# A nanobody against a Hyphomicrobiales exoribonuclease domain

The starting design was a 119-residue nanobody (VHH) modelled against a 3'-5' exoribonuclease Rv2179c-like domain-containing protein from Hyphomicrobiales. Every structure and binding outcome here came from computation, not experiment.

Target sequence: MAQDTHAVTHVMVDIETLGTAPGSAILSIGAVAFDPFTEVLGEEAEWHISLHSCTAAGLTMDPSTLLWWLEQSDAARAATFKGRGAGNRLLFVLQEFSGWLSSVRSLYAPRIWAHGASFDPILLDAAYRAVGEKAPWDFRDLRDTRTIFDLAGISSLAEYRCANDVHHSALSDAKVQARAVGDAYRLLGLVKPEVAA

Starting design: QVQLQESGGGLVQPGGSLRLSCAASGFAFSEDSMSWVRQAPGEGREWVSSIKEKTGYAYYADSVKGRFTIARDNVKNTLYLLMDSLKSDDTAVYYCARFEAYPGEDESWGQGTQVTVSS

Modelled complex:
């Protein structure tokens, strides 16, 4: 699909981790480009990260988070850990994620959405630093779903989950969140600004 | 059992072109995303490009965007990297790589092919 070079691209990002603080190991990244005004989902991608490569880069595992994963469904664990924590090296995944973001953006910097802008992008930034790379966004381009959900009266994401979605799959969760943001735009009556002549 | 064999490297002048190939066997090639990664002398490995298995969607590192083209031939089980407008900074060993691995197969790499860009 050709990108409109004058429209801002929106991207929803979700991560699965072994901790809640910057410096925590990142096990997977899910991302989907979307248009909140039309509720259309675009290009999507998901990456799984080798746990060994995270710890080799100095990222850490939180015991409470690990125990929480033991309590999750087999499907949720399989979606994130791919069995035995298999995945690609952290450096390659982060480089590939940056390249993917560059490929889906317009001429304008993309808006990077997360369900908690103080979580996903901040933990990703720490992971980029751990491998000597720079995250491909500016803090001013971050968007937080929680704010718009409060404004729109959205209190649950359950209604945005499709039958094939796996809870705590990073890509499935990103798509759920993107659908909910699109619905929030509709409920709030937000209209795509007309380009000034 | 998974085998990846790169070829097509060589010495080329700045501004020149090369086509790299990667012959794949031992897995369902059409069902896996494939990538090119390179390593310059004394440097760490750098991701270059990936192509998705289902859609054929291709994307690139900023350093090569507009100059390199990744392609796949699912009939011949072959991955390609078409490199144009080569620069001295492109000098590296180029590897093809497979991402969708089972345990014990998740780091399938070829032996690499040398590309040298020198005036």
């Amino acid at each position: 699909m050709a990108q409109d070079t004058h429209a801002v691209t929106h991207v929803m990002v979700d991560i699965e981790t072994l901790g809640t603080a910057p410096g925590s190991a990142i096990l997977s990244i899910g991302a989907v480009a979307f248009d909140p005004f039309t509720e259309v989902l675009g290009e999507e991608a998901e990456w799984h990260i080798s746990l060994h490569s995270c710890t080799a880069a100095g990222l850490t595992m939180d015991p409470s988070t690990l125990l929480w994963w033991l309590e999750q469904s087999d499907a949720a664990r399989a979606a994130t850990f791919k069995g035995r924590g298999a995945g690609n090296r952290l450096l390659f995944v982060l480089q590939e994620f940056s390249g993917w973001l560059s490929s889906v953006r317009s001429l304008y910097a993309p808006r990077i959405w997360a369900h908690g802008a103080s979580f996903d992008p901040i933990l990703l930034d720490a992971a980029y630093r751990a491998v000597g790379e720079k995250a491909p966004w500016d803090f001013r381009d971050l968007r937080d779903t929680r704010t718009i959900f409060d404004l729109a009266g959205i209190s649950s994401l359950a209604e945005y989950r499709c039958a094939n979605d796996v809870h705590h799959s990073a890509l499935s969760d990103a798509k759920v969140q993107a659908r909910a943001v699109g619905d929030a735009y509709r409920l709030l009556g937000l209209v795509k600004p007309e380009v000034a002549a | 059992q998974v085998q990846l064999q790169e070829s097509g490297g060589g010495l080329v002048q700045p501004g020149g072109s090369l086509r790299l190939s990667c012959a794949a066997s031992g897995f369902a090639f059409s069902e896996d995303s494939m990538s090119w990664v390179r390593q310059a002398p004394g440097e760490g490995r750098e991701w270059v490009s990936s192509i998705k298995e289902k859609t054929g969607y291709a994307y690139y590192a900023d350093s090569v965007k507009g100059r390199f083209t990744i392609a796949r031939d699912n009939v011949k089980n072959t991955l390609y990297l078409l490199m144009d407008s080569l620069k001295s900074d492109d000098t590296a060993v180029y590897y093809c790589a497979r991402f969708e691995a089972y345990p014990g197969e998740d780091e399938s790499w070829g032996q690499g092919t040398q590309v040298t860009v020198s005036s």

Residues are numbered sequentially along each chain, not by an antibody scheme. The nanobody lay along a target helix, with its framework residues V37, R45 and W109 gathered around the target's F92, and its W47 resting on the target's Q95, E96 and G99. From CDR2, S50 and Y59 hydrogen-bonded to the target's E96, while Y57 reached the target's S103. In CDR3, F99 met N88 in the target loop preceding that helix.

## CDR3, CDR1 and the target loop

The first candidate, E100→A, shortened a CDR3 glutamate that only grazed the target's K82. Relative to the starting design, predicted binding improved, and the mutation was kept. The backbone of A100 hydrogen-bonded to the target's N88. Shedding a long, charged side chain probably let the main chain settle closer.

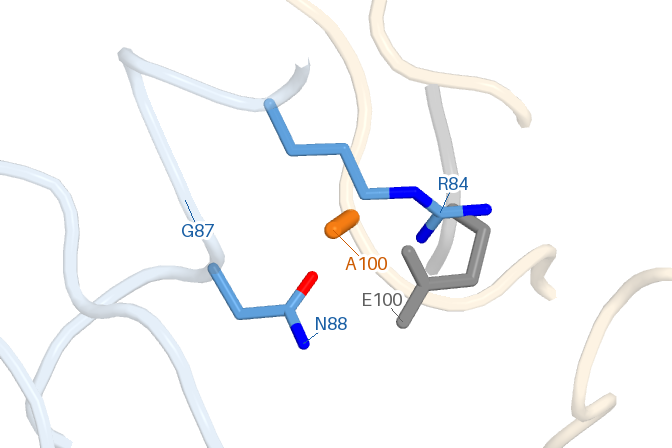
E100→A near the target's R84, G87 and N88 (blue), with the old side chain gray, the new one orange and the old binder laid onto the new pose. These views use one predicted model apiece and draw its polar contacts as dashes; the description keeps to bonds found in a majority of the models.

A28→T changed a CDR1 alanine with no lasting target contact. The modelled interface became neither appreciably stronger nor weaker, so alanine stayed. Threonine made no lasting contact either, which likely explains the indifference.

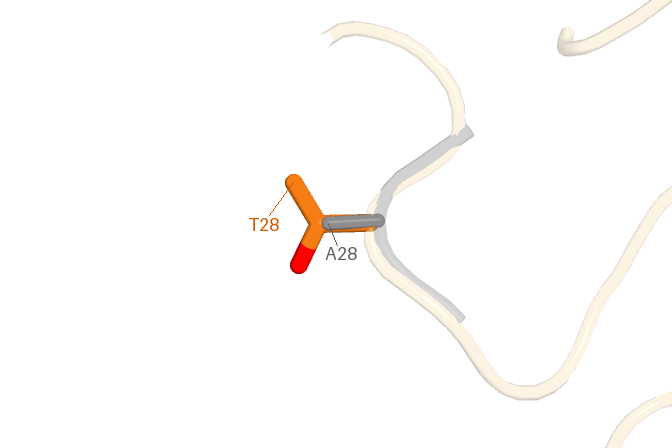
A28→T, with no target residue near enough to draw.

Y102→T replaced a CDR3 tyrosine that had no steady partner on the target. The mutation was predicted to make the nanobody bind better and was carried forward. T102 found no partner either, and the bond from A100 to the target's N88 disappeared, so the contacts do not explain the gain.

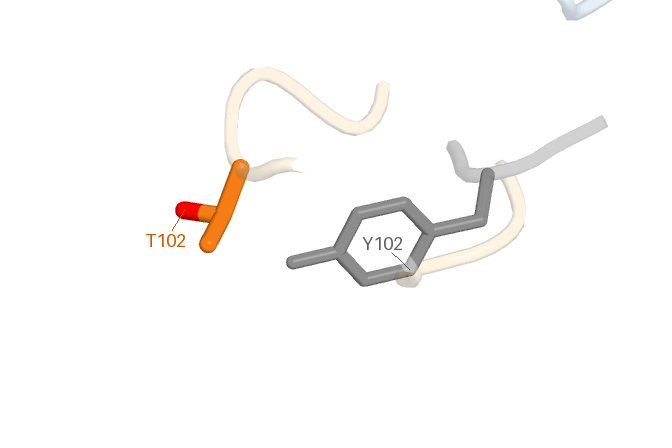
Y102→T, with the old binder laid onto the new pose and no target residue in range.

D106→G removed a CDR3 aspartate that brushed the target's R84. Introducing it increased predicted affinity, giving a new best design so far. G106 only skimmed the target's G87 and N88, but A100 recovered its bond to N88, and the binder's E107 now lay against N88 and hydrogen-bonded to the backbone of the target's R89. Glycine permits backbone angles that other residues resist, and may have helped its neighbours into place.

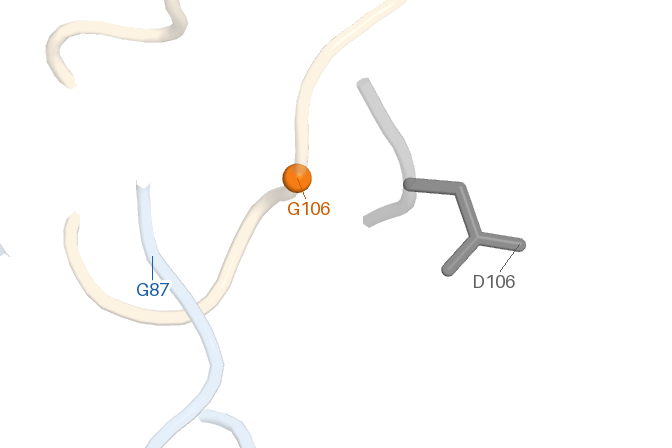
D106→G beside the target's G87, with the old binder laid onto the new pose.

## The helix face and the adjoining loop

S50→M exchanged the CDR2 serine that hydrogen-bonded to the target's E96. In this variant, computed binding was far weaker than in the best design so far, and serine was retained. The complex could not be modelled reliably. Methionine lacks a hydroxyl to offer the carboxylate, and its length may also have crowded the helix.

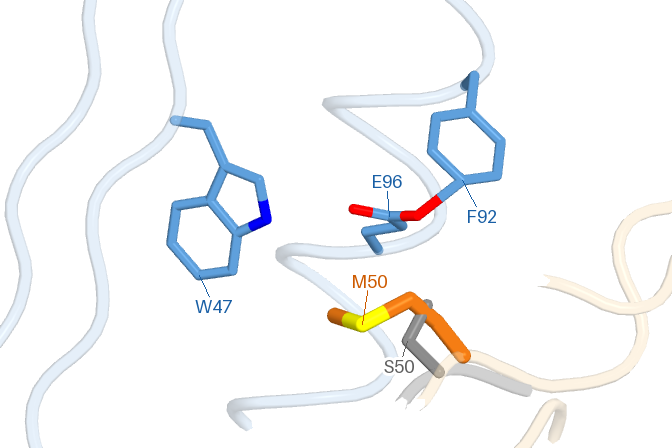
S50→M with the target's W47, F92 and E96.

G104→Y put a ring on a CDR3 glycine whose backbone hydrogen-bonded to that of the target's K82. The predicted interface became much weaker, and the mutation was dropped. Y104 held no steady contact, while the binder's Y57 and E107 lost their packing against the target's V104 and R89, respectively. The backbone pairing probably needed a close approach or a turn that suited glycine.

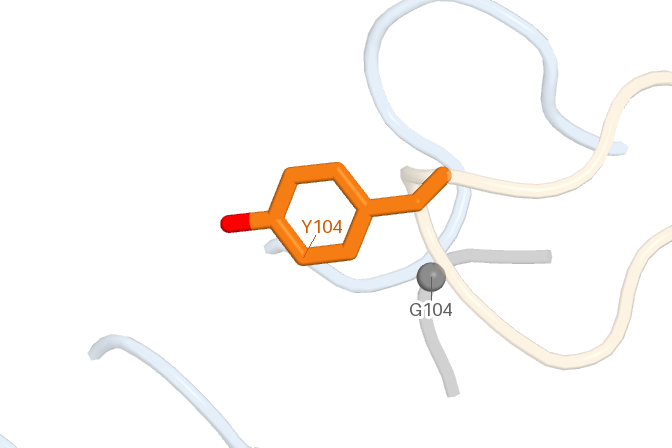
G104→Y, with the old binder laid onto the new pose and no target residue close enough to show.

E107→N altered the CDR3 glutamate that lay against the target's N88 and R89, forming a salt bridge with R89 and a hydrogen bond to its backbone. The mutation was predicted to make the nanobody bind far worse and was set aside. No trustworthy pose emerged. Asparagine is shorter and neutral, so it presumably lacked both the reach and the charge to engage the arginine.

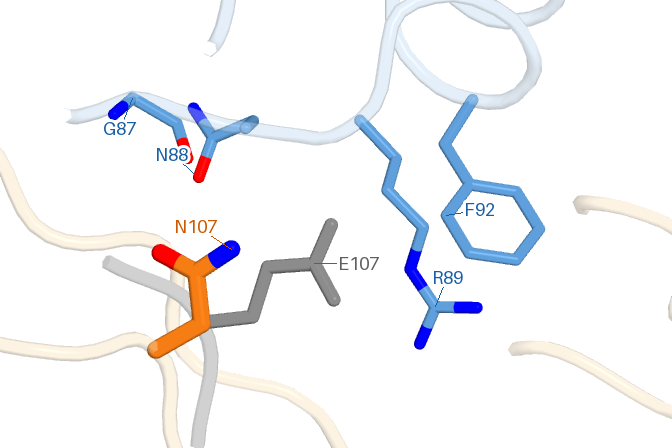
E107→N laid onto the earlier design's pose, with the target's G87, N88, R89 and F92.

G106→L revisited the binder glycine that skimmed the target's G87 and N88. Introducing leucine decreased predicted affinity, so glycine remained. L106 made no stable contact, the binder's P103 left the target's H48, and E107 lost its packing on the target's N88 and its bond to the R89 backbone. Since glycine outperformed both a charged and a hydrophobic residue, small size or flexibility seems to have mattered most.

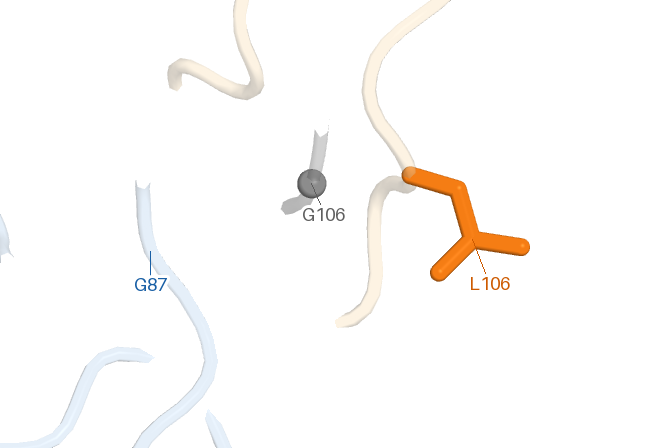
G106→L beside the target's G87.

## The CDR2 tyrosines

Y57→K replaced a binder tyrosine that rested on the target's E43, S103 and V104 and hydrogen-bonded to the side chain and backbone of S103. Relative to the best design so far, predicted binding deteriorated, and tyrosine was kept. K57 touched only E43, and the binder's K65 lost its bond to the backbone of the target's S102. Lysine beside glutamate looks attractive, but no salt bridge appeared, and a flexible chain apparently could not replace the ring and hydroxyl.

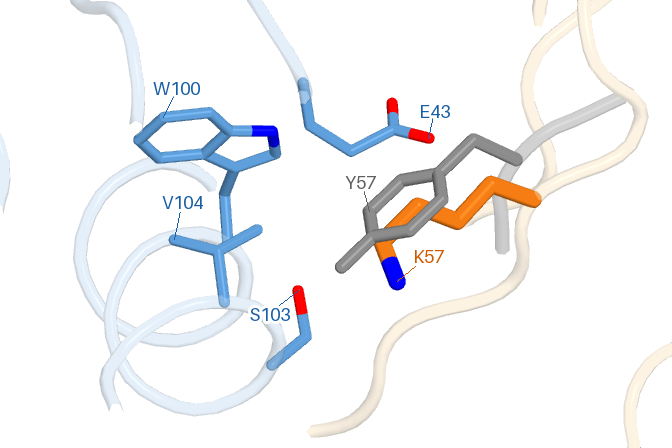
Y57→K with the target's E43, W100, S103 and V104.

Y59→D changed the binder tyrosine that hydrogen-bonded to the target's E96 and covered E96, G99 and W100. The computed interface became far weaker, and the candidate was discarded. Its pose was too uncertain to read. Aspartate would remove the aromatic surface and could bring a negative charge near E96.

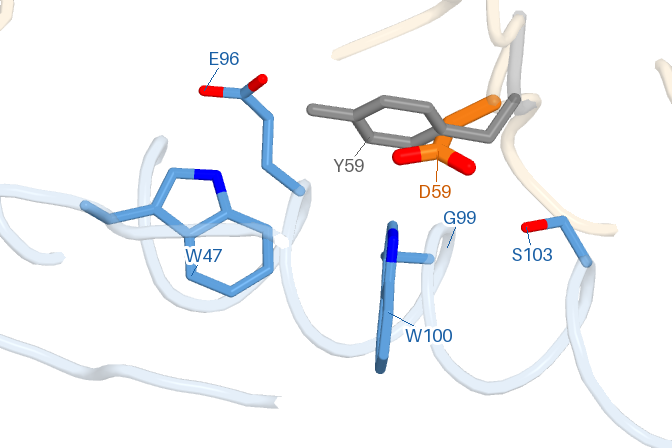
Y59→D laid onto the earlier design's pose, with target residues including E96, G99 and W100.

Y59→N put a neutral amide in place of that same tyrosine over the target's E96, G99 and W100. This mutation was also predicted to make the nanobody bind far worse, and Y59 stayed. Again there was no dependable pose. Charge repulsion cannot account for both results, so the likelier common cause was loss of the ring and the hydroxyl it positioned.

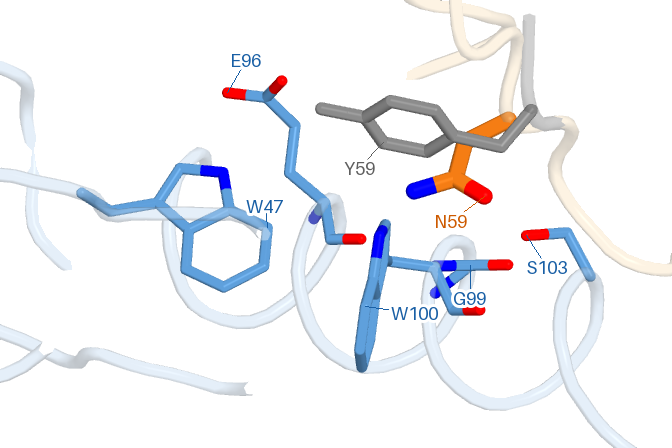
Y59→N laid onto the earlier design's pose, near the target's E96, G99 and W100.

## Around the target's F92 and out to the rim

E107→F swapped the binder glutamate that touched the target's N88 and paired with its R89. Introducing phenylalanine decreased predicted affinity, and it was not adopted. F107 lay against the target's N88 and F92, but the R89 interactions were gone, and the binder's P103 lost the target's H48. The ring's packing may have offered partial compensation, which would explain a smaller setback than with asparagine.

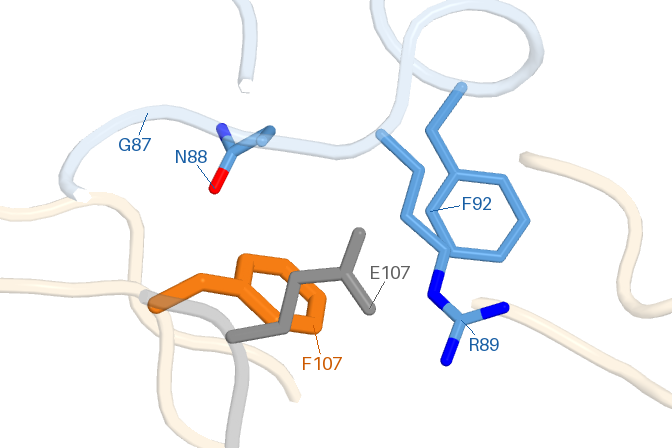
E107→F with the target's G87, N88, R89 and F92.

D32→Y replaced a CDR1 aspartate that had no persistent target contact. In this variant, modelled binding was stronger than in the best design so far, and the mutation was kept. Y32 made no persistent contact either, but the binder's A100 now nestled against the target's G87. An indirect effect on CDR3 is plausible, though the contacts do not establish one.

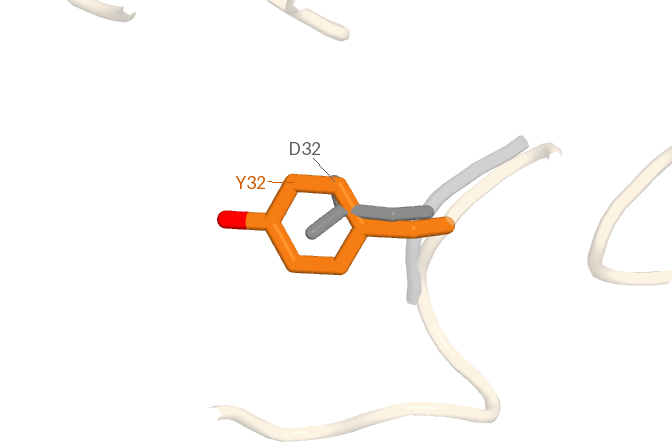
D32→Y, with no target residue near enough to draw.

F99→S removed a CDR3 ring that sat against the target's N88 and F92. Predicted binding deteriorated, so phenylalanine remained. S99 gained a hydrogen bond to the target's E96 but gave up that packing. Polar groups must shed water to bond with each other, so the new bond probably repaid less than the buried ring had provided.

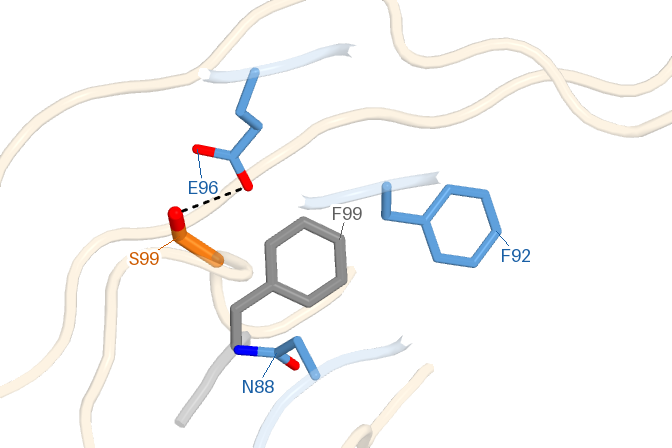
F99→S with the target's N88, F92 and E96.

E53→P changed a CDR2 glutamate with no steady hold on the target. The computed interface stayed about as strong, and the mutation was not taken up. P53 likewise made no steady contact, suggesting that neither charge nor backbone freedom mattered much there.

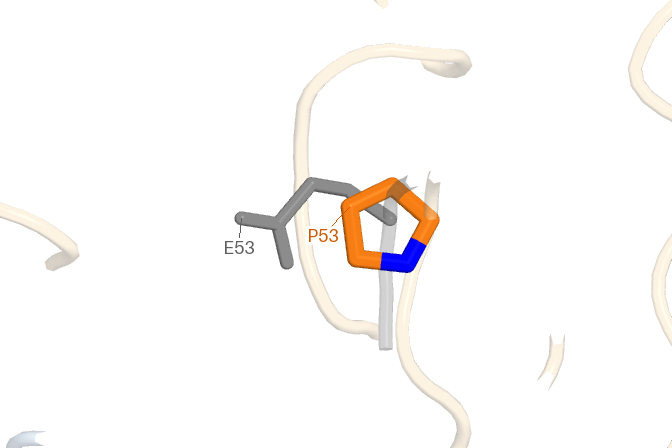
E53→P, with no target residue in range.

## The interface as a whole

The best design overall carried D32→Y + E100→A + Y102→T + D106→G. It had a confidently modelled interface and was predicted to bind far better than the start.

Final design: QVQLQESGGGLVQPGGSLRLSCAASGFAFSEYSMSWVRQAPGEGREWVSSIKEKTGYAYYADSVKGRFTIARDNVKNTLYLLMDSLKSDDTAVYYCARFAATPGEGESWGQGTQVTVSS

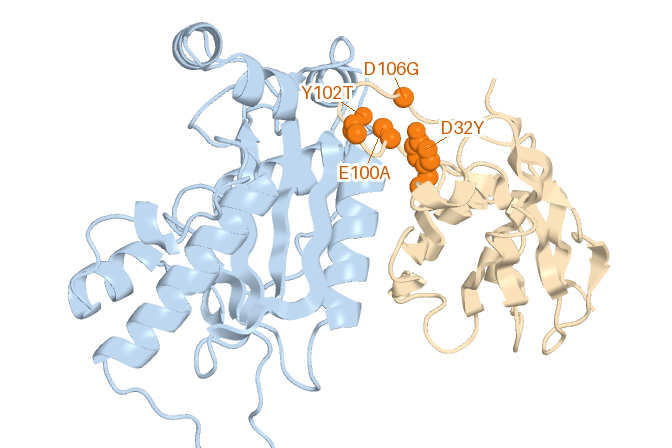
The final complex, with the target pale blue, the binder pale orange and the side chains that differ from the start as orange spheres.

Along the target helix, the predictions favor aromatic surfaces and well-placed hydroxyls. That means binder tyrosines at 57 and 59, a small hydrogen-bond donor at 50 facing the target's E96, and phenylalanine at 99 against the target's N88 and F92. The binder's V37, R45, W47 and W109 completed this face, though none was varied.

Against the target loop, they favor a CDR3 that can bring its backbone close, with alanine at 100 and glycines at 104 and 106, plus glutamate at 107 for the target's R89. The binder's Y32 and T102 are also preferred, apparently for indirect reasons. The predictions argue against adding bulk at 50, 104 or 106, removing the charge at 107, or trading the contacting rings at 57, 59 and 99 for non-aromatic polar side chains.